# Fitting a nanobody to an S9 family peptidase

The surface this nanobody covers, on an S9 family peptidase from Bacteroidota, is part strand and part loop. One target loop presents Asp92, Ile94, Thr95 and Lys97. Nearby lie a hydrophobic strand running from Ile55 to Ile58 and a patch formed by Ile22, Lys24 and Tyr25.

The target sequence, which may be one domain of the protein: MKLEDYNLPSWKEGKFRRQKRIDKYRILLLSIDRTVPPPREGRKNLIAVDEFDNIIWIADLPTEIYDSYYEMKYKDGVIYGRSSNSHIAEIDPITGKILKKYMVR

The starting nanobody: QVQLVESGGGLVQAGDSLRLSCAASGRGINDYAMGWFRQAPGKERERVASIMPDGSLTDYADSVKGRFTISRDNAKRTLYLQMNTLKPEDTAVYYCAAFRAFGTEYWGQGTQVTVSS

Modelled complex:
């Protein structure tokens, strides 16, 4: 699937809040309209694309309902996604799998 | 559909090397990111190493960096894990896995690696 065809609820004008290039891949935090409530299953707005904008992976959310990512940082080979439900997800940049998740206060 | 079959596990002594192989079959396997995972008794499954579909980028758990090397041969549809300087702490069932943005993850049945003192 191409990035342009990704059906993200309330995707704000197809924009990115964060972008991290890792070799020929890009990790994208997609901008969402936060004035619109998320669907129950949340918004999976942290993804990776290749150099042709093919989606390689879509990260799961660290909690089951009403979640989305609002921050992403890349440090020491790990993606740190911060969720609207007060969680950090440590994500494998290669597979998009959550390696660790924990609540932060 | 994708099938993954691990081989190369066994009983070895600390300091030994082993090479694990994962034979993959199925349409489109070369488009999957792949990884090795392990599960020791009483512990949760953990990522050991991961590799991009074209092999261009890899990542490792801190506990295996410098000792283990993941690689793939897409012509042979095979994933490898070279494990050097094995320690008793590396004792686990090792699983091959394949991942794609849309679709089912695939997992092998696992191969046992036992490292004795």

Residues are numbered sequentially along each chain, not by an antibody scheme. Every structure and binding change here is computed by a model that scores predicted interfaces, and none is measured. Each step makes one substitution in the template, the best design so far.

## CDR3 and CDR2 at the target's Asp92–Lys97 loop

Q: The binder's Phe99, in CDR3, rests against the target's Thr95 and Lys97. What does F99Y do?

A: It is predicted to weaken binding greatly, and the model cannot place the binder with confidence. Tyrosine adds only a hydroxyl, which may be hard to accommodate here, but there is no reliable structure to check.

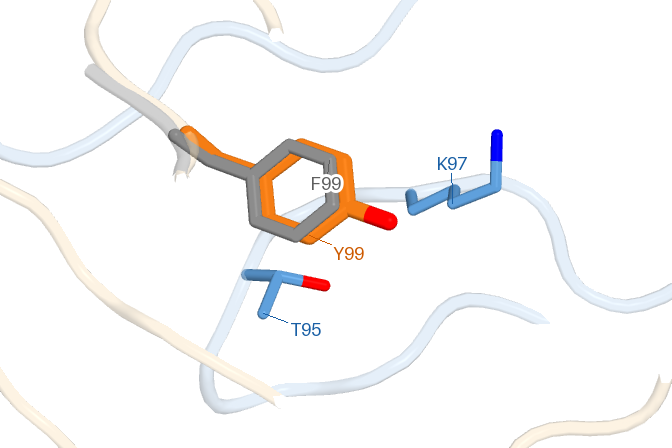
F99Y beside target Thr95 and Lys97, with the old side chain in gray, the new one in orange and target residues in blue. Throughout, dashed lines are the polar contacts of just the one model drawn; the text follows the consensus of the predictions, so the two can differ.

Q: What about F99K, which replaces the same ring with a flexible, charged chain?

A: Predicted binding is again far weaker, with no trustworthy pose. A positive charge next to the target's Lys97 and the loss of flat packing surface are plausible causes. Phe99 stays.

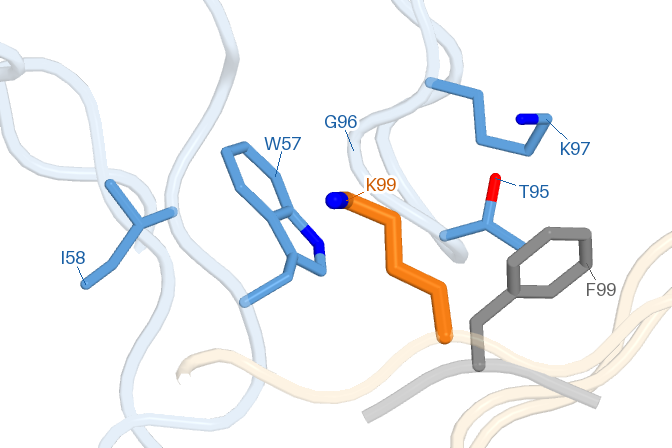
F99K with target Trp57, Ile58, Thr95, Gly96 and Lys97.

Q: In CDR2, the binder's Asp59 sits close to the target's Asp92. How does D59S fare?

A: Predicted affinity is higher, and D59S enters the template. Ser59 lies against the target's Ile94, while the binder's framework Arg47, already salt-bridged to Asp92, now packs against it too. Relief of repulsion between two negative charges is the likely benefit.

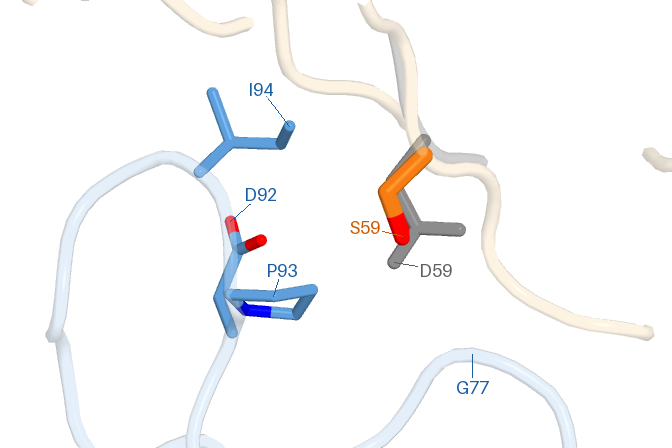
D59S with target Gly77, Asp92, Pro93 and Ile94.

Q: With Ser59 in place, what happens when F99H changes the ring that meets the target's Thr95 and Lys97?

A: The variant is inferior by the score. His99 touches both residues, so the contacts alone do not explain the drop. A smaller, more polar ring probably suits their nonpolar portions less well.

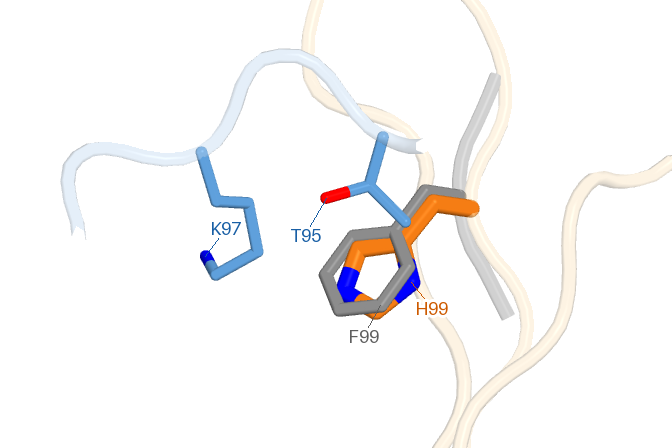
F99H with target Thr95 and Lys97.

## CDR3 near the target's N-terminus, CDR2 near Tyr25

Q: The binder's Phe102, in CDR3, lies on the target's Met1 and Ile58. What comes of enlarging it with F102W?

A: Predicted binding is about the same, so the template keeps Phe102. Trp102 holds both contacts and also reaches the target's Tyr6. There seems to be room for a larger ring, but little reward for it.

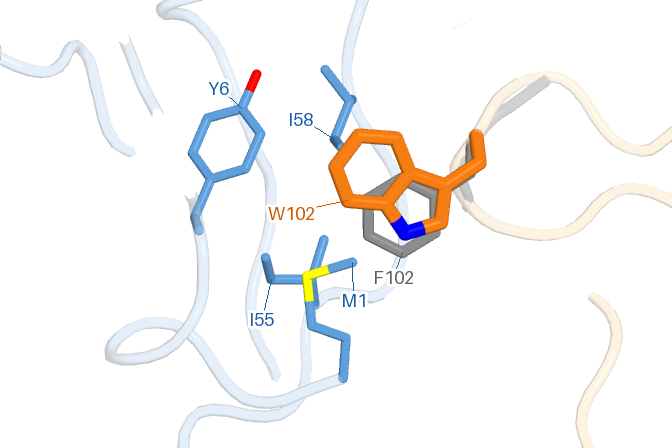
F102W with target Met1, Tyr6, Ile55 and Ile58.

Q: The binder's Met52, in CDR2, touches the target's Tyr25 and Ile94. How does M52W compare?

A: It is predicted to weaken binding. Trp52 keeps Tyr25 but trades Ile94 for the target's Ile56. The binder's Asp54 loses its hydrogen bond to Tyr25, and its Leu57 shifts from the target's Ile22 to Tyr25. The rigid ring appears to disturb its CDR2 neighbors.

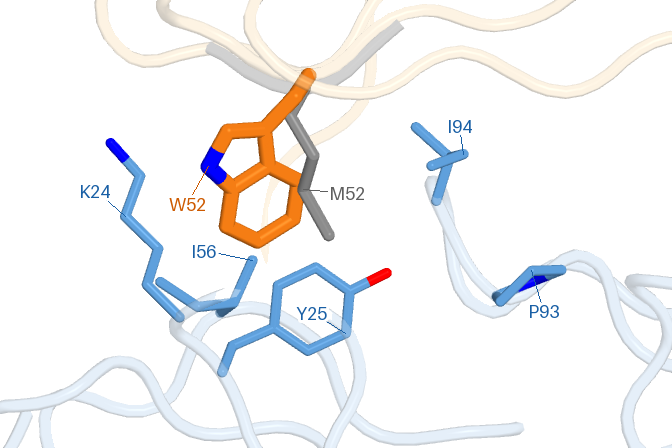
M52W with target Lys24, Tyr25, Ile56, Pro93 and Ile94.

Q: The binder's Asp54 forms a salt bridge with the target's Lys24 and a hydrogen bond with its Tyr25. What is the effect of D54N?

A: Predicted affinity is lower. Asn54 retains the hydrogen bond, and the binder's Ser56 gains one to the target's Asp23, but the salt bridge is gone. Since the two side chains are nearly the same shape, the charge is probably what counts.

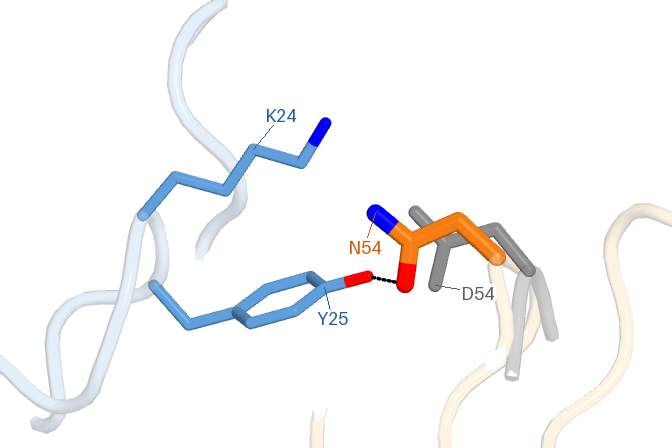
D54N with target Lys24 and Tyr25.

Q: Back at the target's Met1 and Ile58, does F102Y make a difference?

A: The score is essentially level, and the template is unchanged. Tyr102 makes the same contacts as phenylalanine, suggesting that its hydroxyl is tolerated without finding a useful partner.

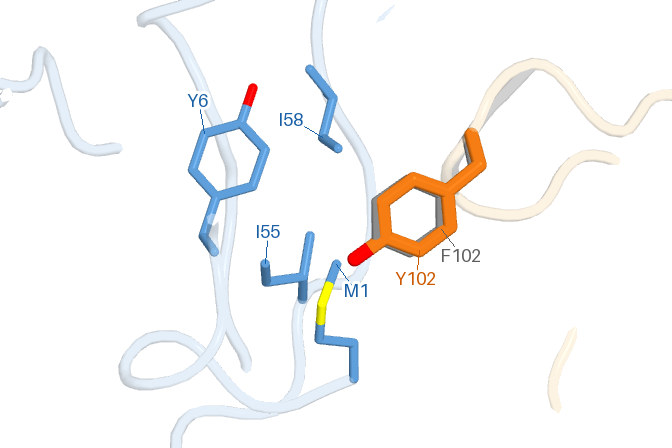
F102Y with target Met1, Tyr6, Ile55 and Ile58.

## Around the target's Ile94 and Thr95

Q: The binder's Ile51, in CDR2, only grazes the target's Ile94. What follows from I51Y?

A: Predicted binding is much weaker. Tyr51 still hardly meets Ile94, while the binder's Arg47 and Leu57 lose their packing on the target's Asp92 and Ile22, respectively. Position 51 usually points into a nanobody's core, so a bulky ring may distort the support for CDR2.

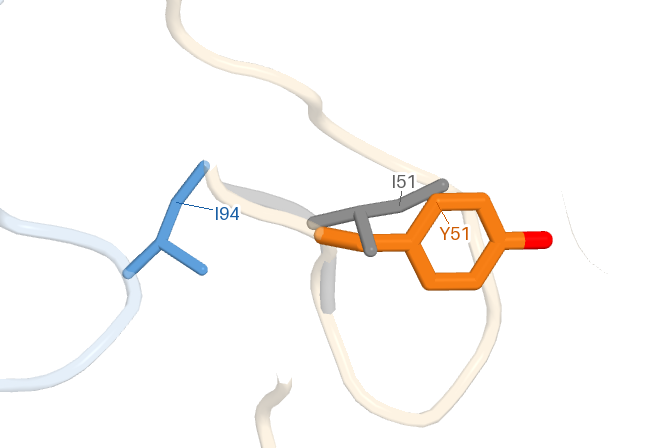
I51Y with target Ile94.

Q: Phe99 of the binder still contacts the target's Thr95 and Lys97. How does F99Y behave on the template carrying Ser59?

A: It is inferior by the score, though this time the model finds a pose. Tyr99 packs on both residues, leaving no lost contact to blame. Together with lysine and histidine, it suggests that this site disfavors polar groups.

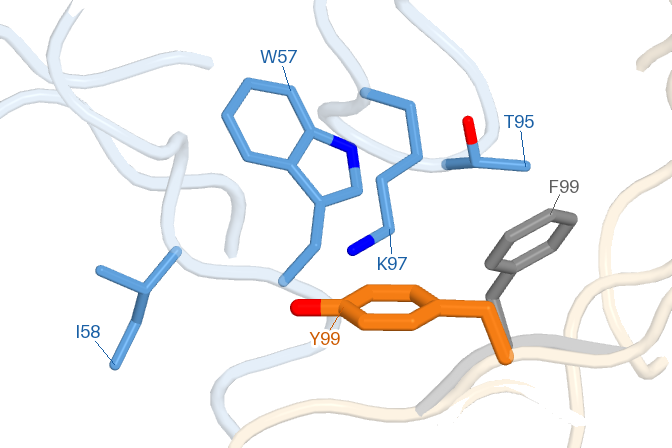
F99Y with target Trp57, Ile58, Thr95 and Lys97.

Q: In CDR1, the binder's Ala33 touches the target's Thr95. What does the larger side chain of A33V do?

A: It is predicted to strengthen binding, and Val33 joins Ser59 in the template. Valine keeps the Thr95 contact. The binder's Ala101 gains packing on the target's Trp57 and Ile58, although its Arg47 stops packing on Asp92. The added bulk may fill spare room and help seat CDR3 against the strand.

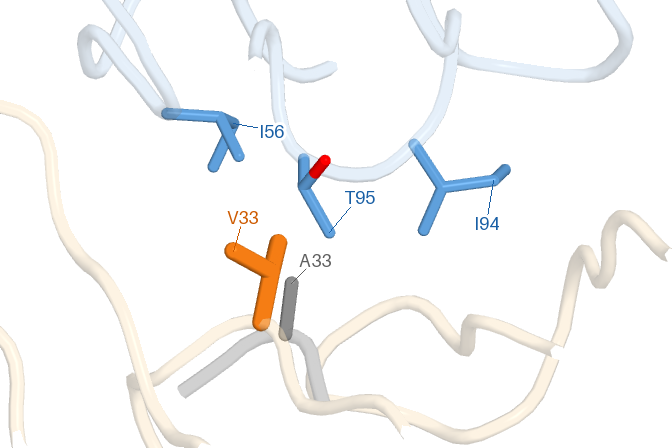
A33V with target Ile56, Ile94 and Thr95.

## Along CDR2

Q: The binder's Leu57 spans the target's Ile22 and Ile94. How does an aromatic ring fare there, in L57F?

A: Predicted affinity is lower. Phe57 touches the same two isoleucines, so the contacts offer no explanation. Leucine's branched shape may simply fit them better.

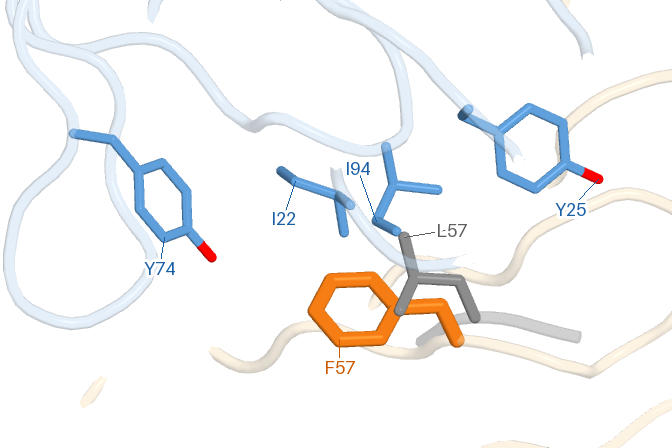
L57F with target Ile22, Tyr25, Tyr74 and Ile94.

Q: In this template, the binder's Ser59 lightly brushes the target's Gly77, Asp92, Pro93 and Ile94. What does S59L bring?

A: Predicted binding is far weaker, even though Leu59 packs against Pro93 and Ile94. A bulky, nonpolar group may crowd this spot and keep water from Asp92 and the nearby backbone. Serine, which stays, avoids both this bulk and aspartate's charge.

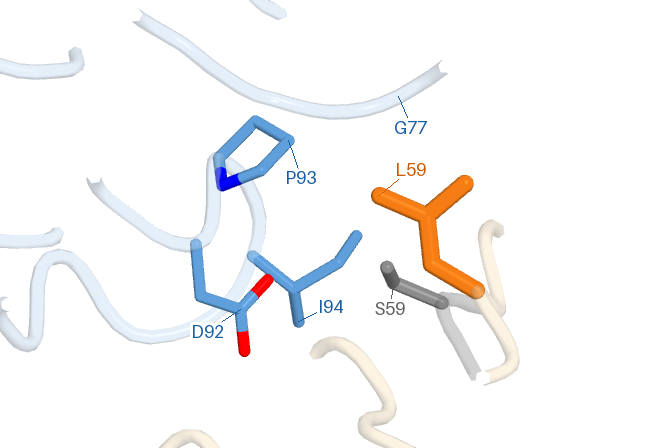
S59L with target Gly77, Asp92, Pro93 and Ile94.

Q: What if D54I puts a hydrophobic side chain where the binder's Asp54 pairs with the target's Lys24 and Tyr25?

A: Predicted affinity falls sharply. The salt bridge disappears, and the remaining hydrogen bond to Tyr25 is a backbone one. The binder's Val33 picks up the target's Ile94, evidently too little to compensate. Isoleucine lacks both the charge and the polar side chain, which may explain why it costs more than asparagine.

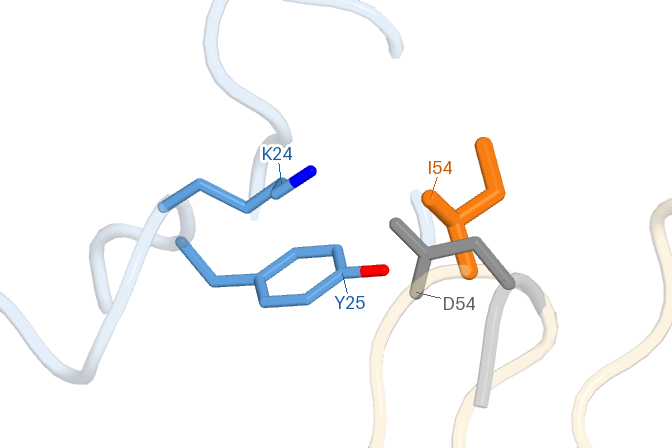
D54I with target Lys24 and Tyr25.

Q: M52L swaps the binder's methionine for a residue of similar size against the target's Tyr25 and Ile94. What is the result?

A: It is predicted to weaken binding. Leu52 preserves both contacts, and the binder's Val33 adds one with Ile94, so the contacts do not account for the loss. With tryptophan also disfavored, the site may need methionine's slim, flexible chain.

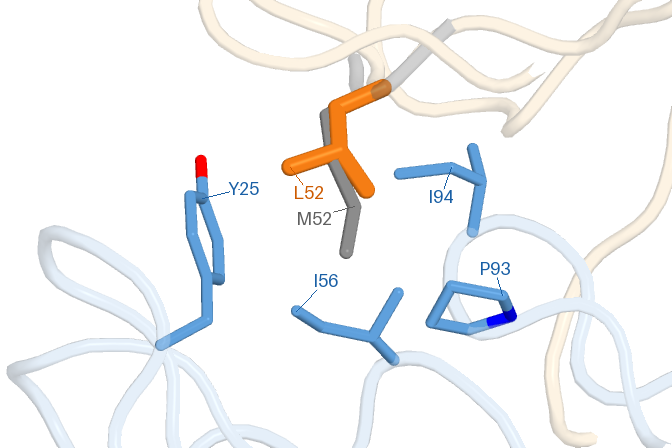
M52L with target Tyr25, Ile56, Pro93 and Ile94.

## CDR1 between the target's strand and loop

Q: The binder's Val33 sits against the target's Thr95. What happens with the longer, polar side chain of V33Q?

A: The variant is superior by the score and becomes the template. Gln33 hydrogen-bonds to the backbone of the target's Ile56 and Ile94, and packs on Ile94 instead of Thr95.

Elsewhere in the binder, Arg47 regains its packing on the target's Asp92, Met52 reaches Ile56, and Ser56 hydrogen-bonds to Tyr25. The binder's Ala101 gives up its backbone hydrogen bond to Ile56 and its packing on Trp57 and Ile58. Both valine and glutamine seem to use space that alanine leaves empty, and glutamine's ability to link two stretches of target backbone probably outweighs these losses.

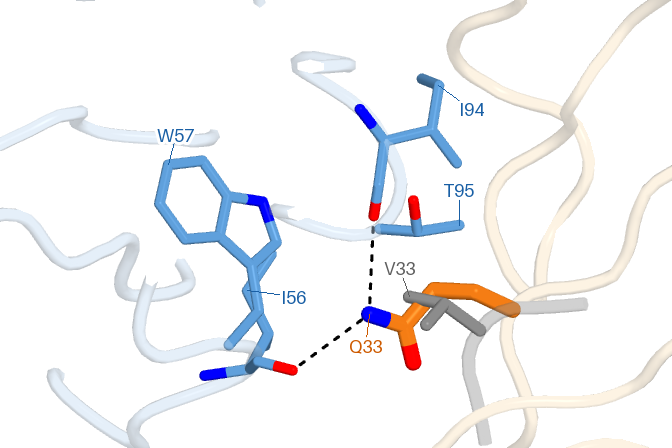
V33Q with target Ile56, Trp57, Ile94 and Thr95.

## What this surface wants from a binder

The best design overall carries A33Q + D59S relative to the start. Its predicted binding is much stronger, and its interface is modelled with confidence.

Its sequence: QVQLVESGGGLVQAGDSLRLSCAASGRGINDYQMGWFRQAPGKERERVASIMPDGSLTSYADSVKGRFTISRDNAKRTLYLQMNTLKPEDTAVYYCAAFRAFGTEYWGQGTQVTVSS

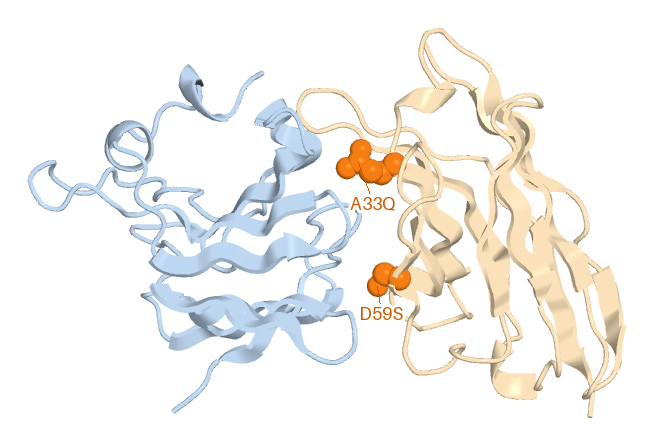
The whole final complex, with the target in pale blue, the binder in pale orange and the side chains changed by A33Q + D59S as orange spheres.

The predictions favor a binder that surrounds the target's Ile94 with close packing and meets the nearby backbone with polar groups. At binder position 33, that means more than alanine, with glutamine the best of those tried. At 59 it means a small, neutral residue: in this design, Ser59 hydrogen-bonds to the backbone of the target's Gly77 and rests on Pro93. Aspartate and leucine are both disfavored there.

On the binder's CDR2, the model prefers a negative charge at 54, facing the target's Lys24, along with flexible Met52 and aliphatic Leu57. Larger aromatic rings at 51, 52 or 57 are predicted to weaken binding. In CDR3, it favors plain phenylalanine at 99 over polar or charged replacements, while 102 accepts phenylalanine, tyrosine or tryptophan about equally.

The binder's Arg47 and Ser50 engage the target's Asp92, and its Glu105 pairs with the target's Lys97. These positions were never varied, so their value is inferred only from the modelled structure.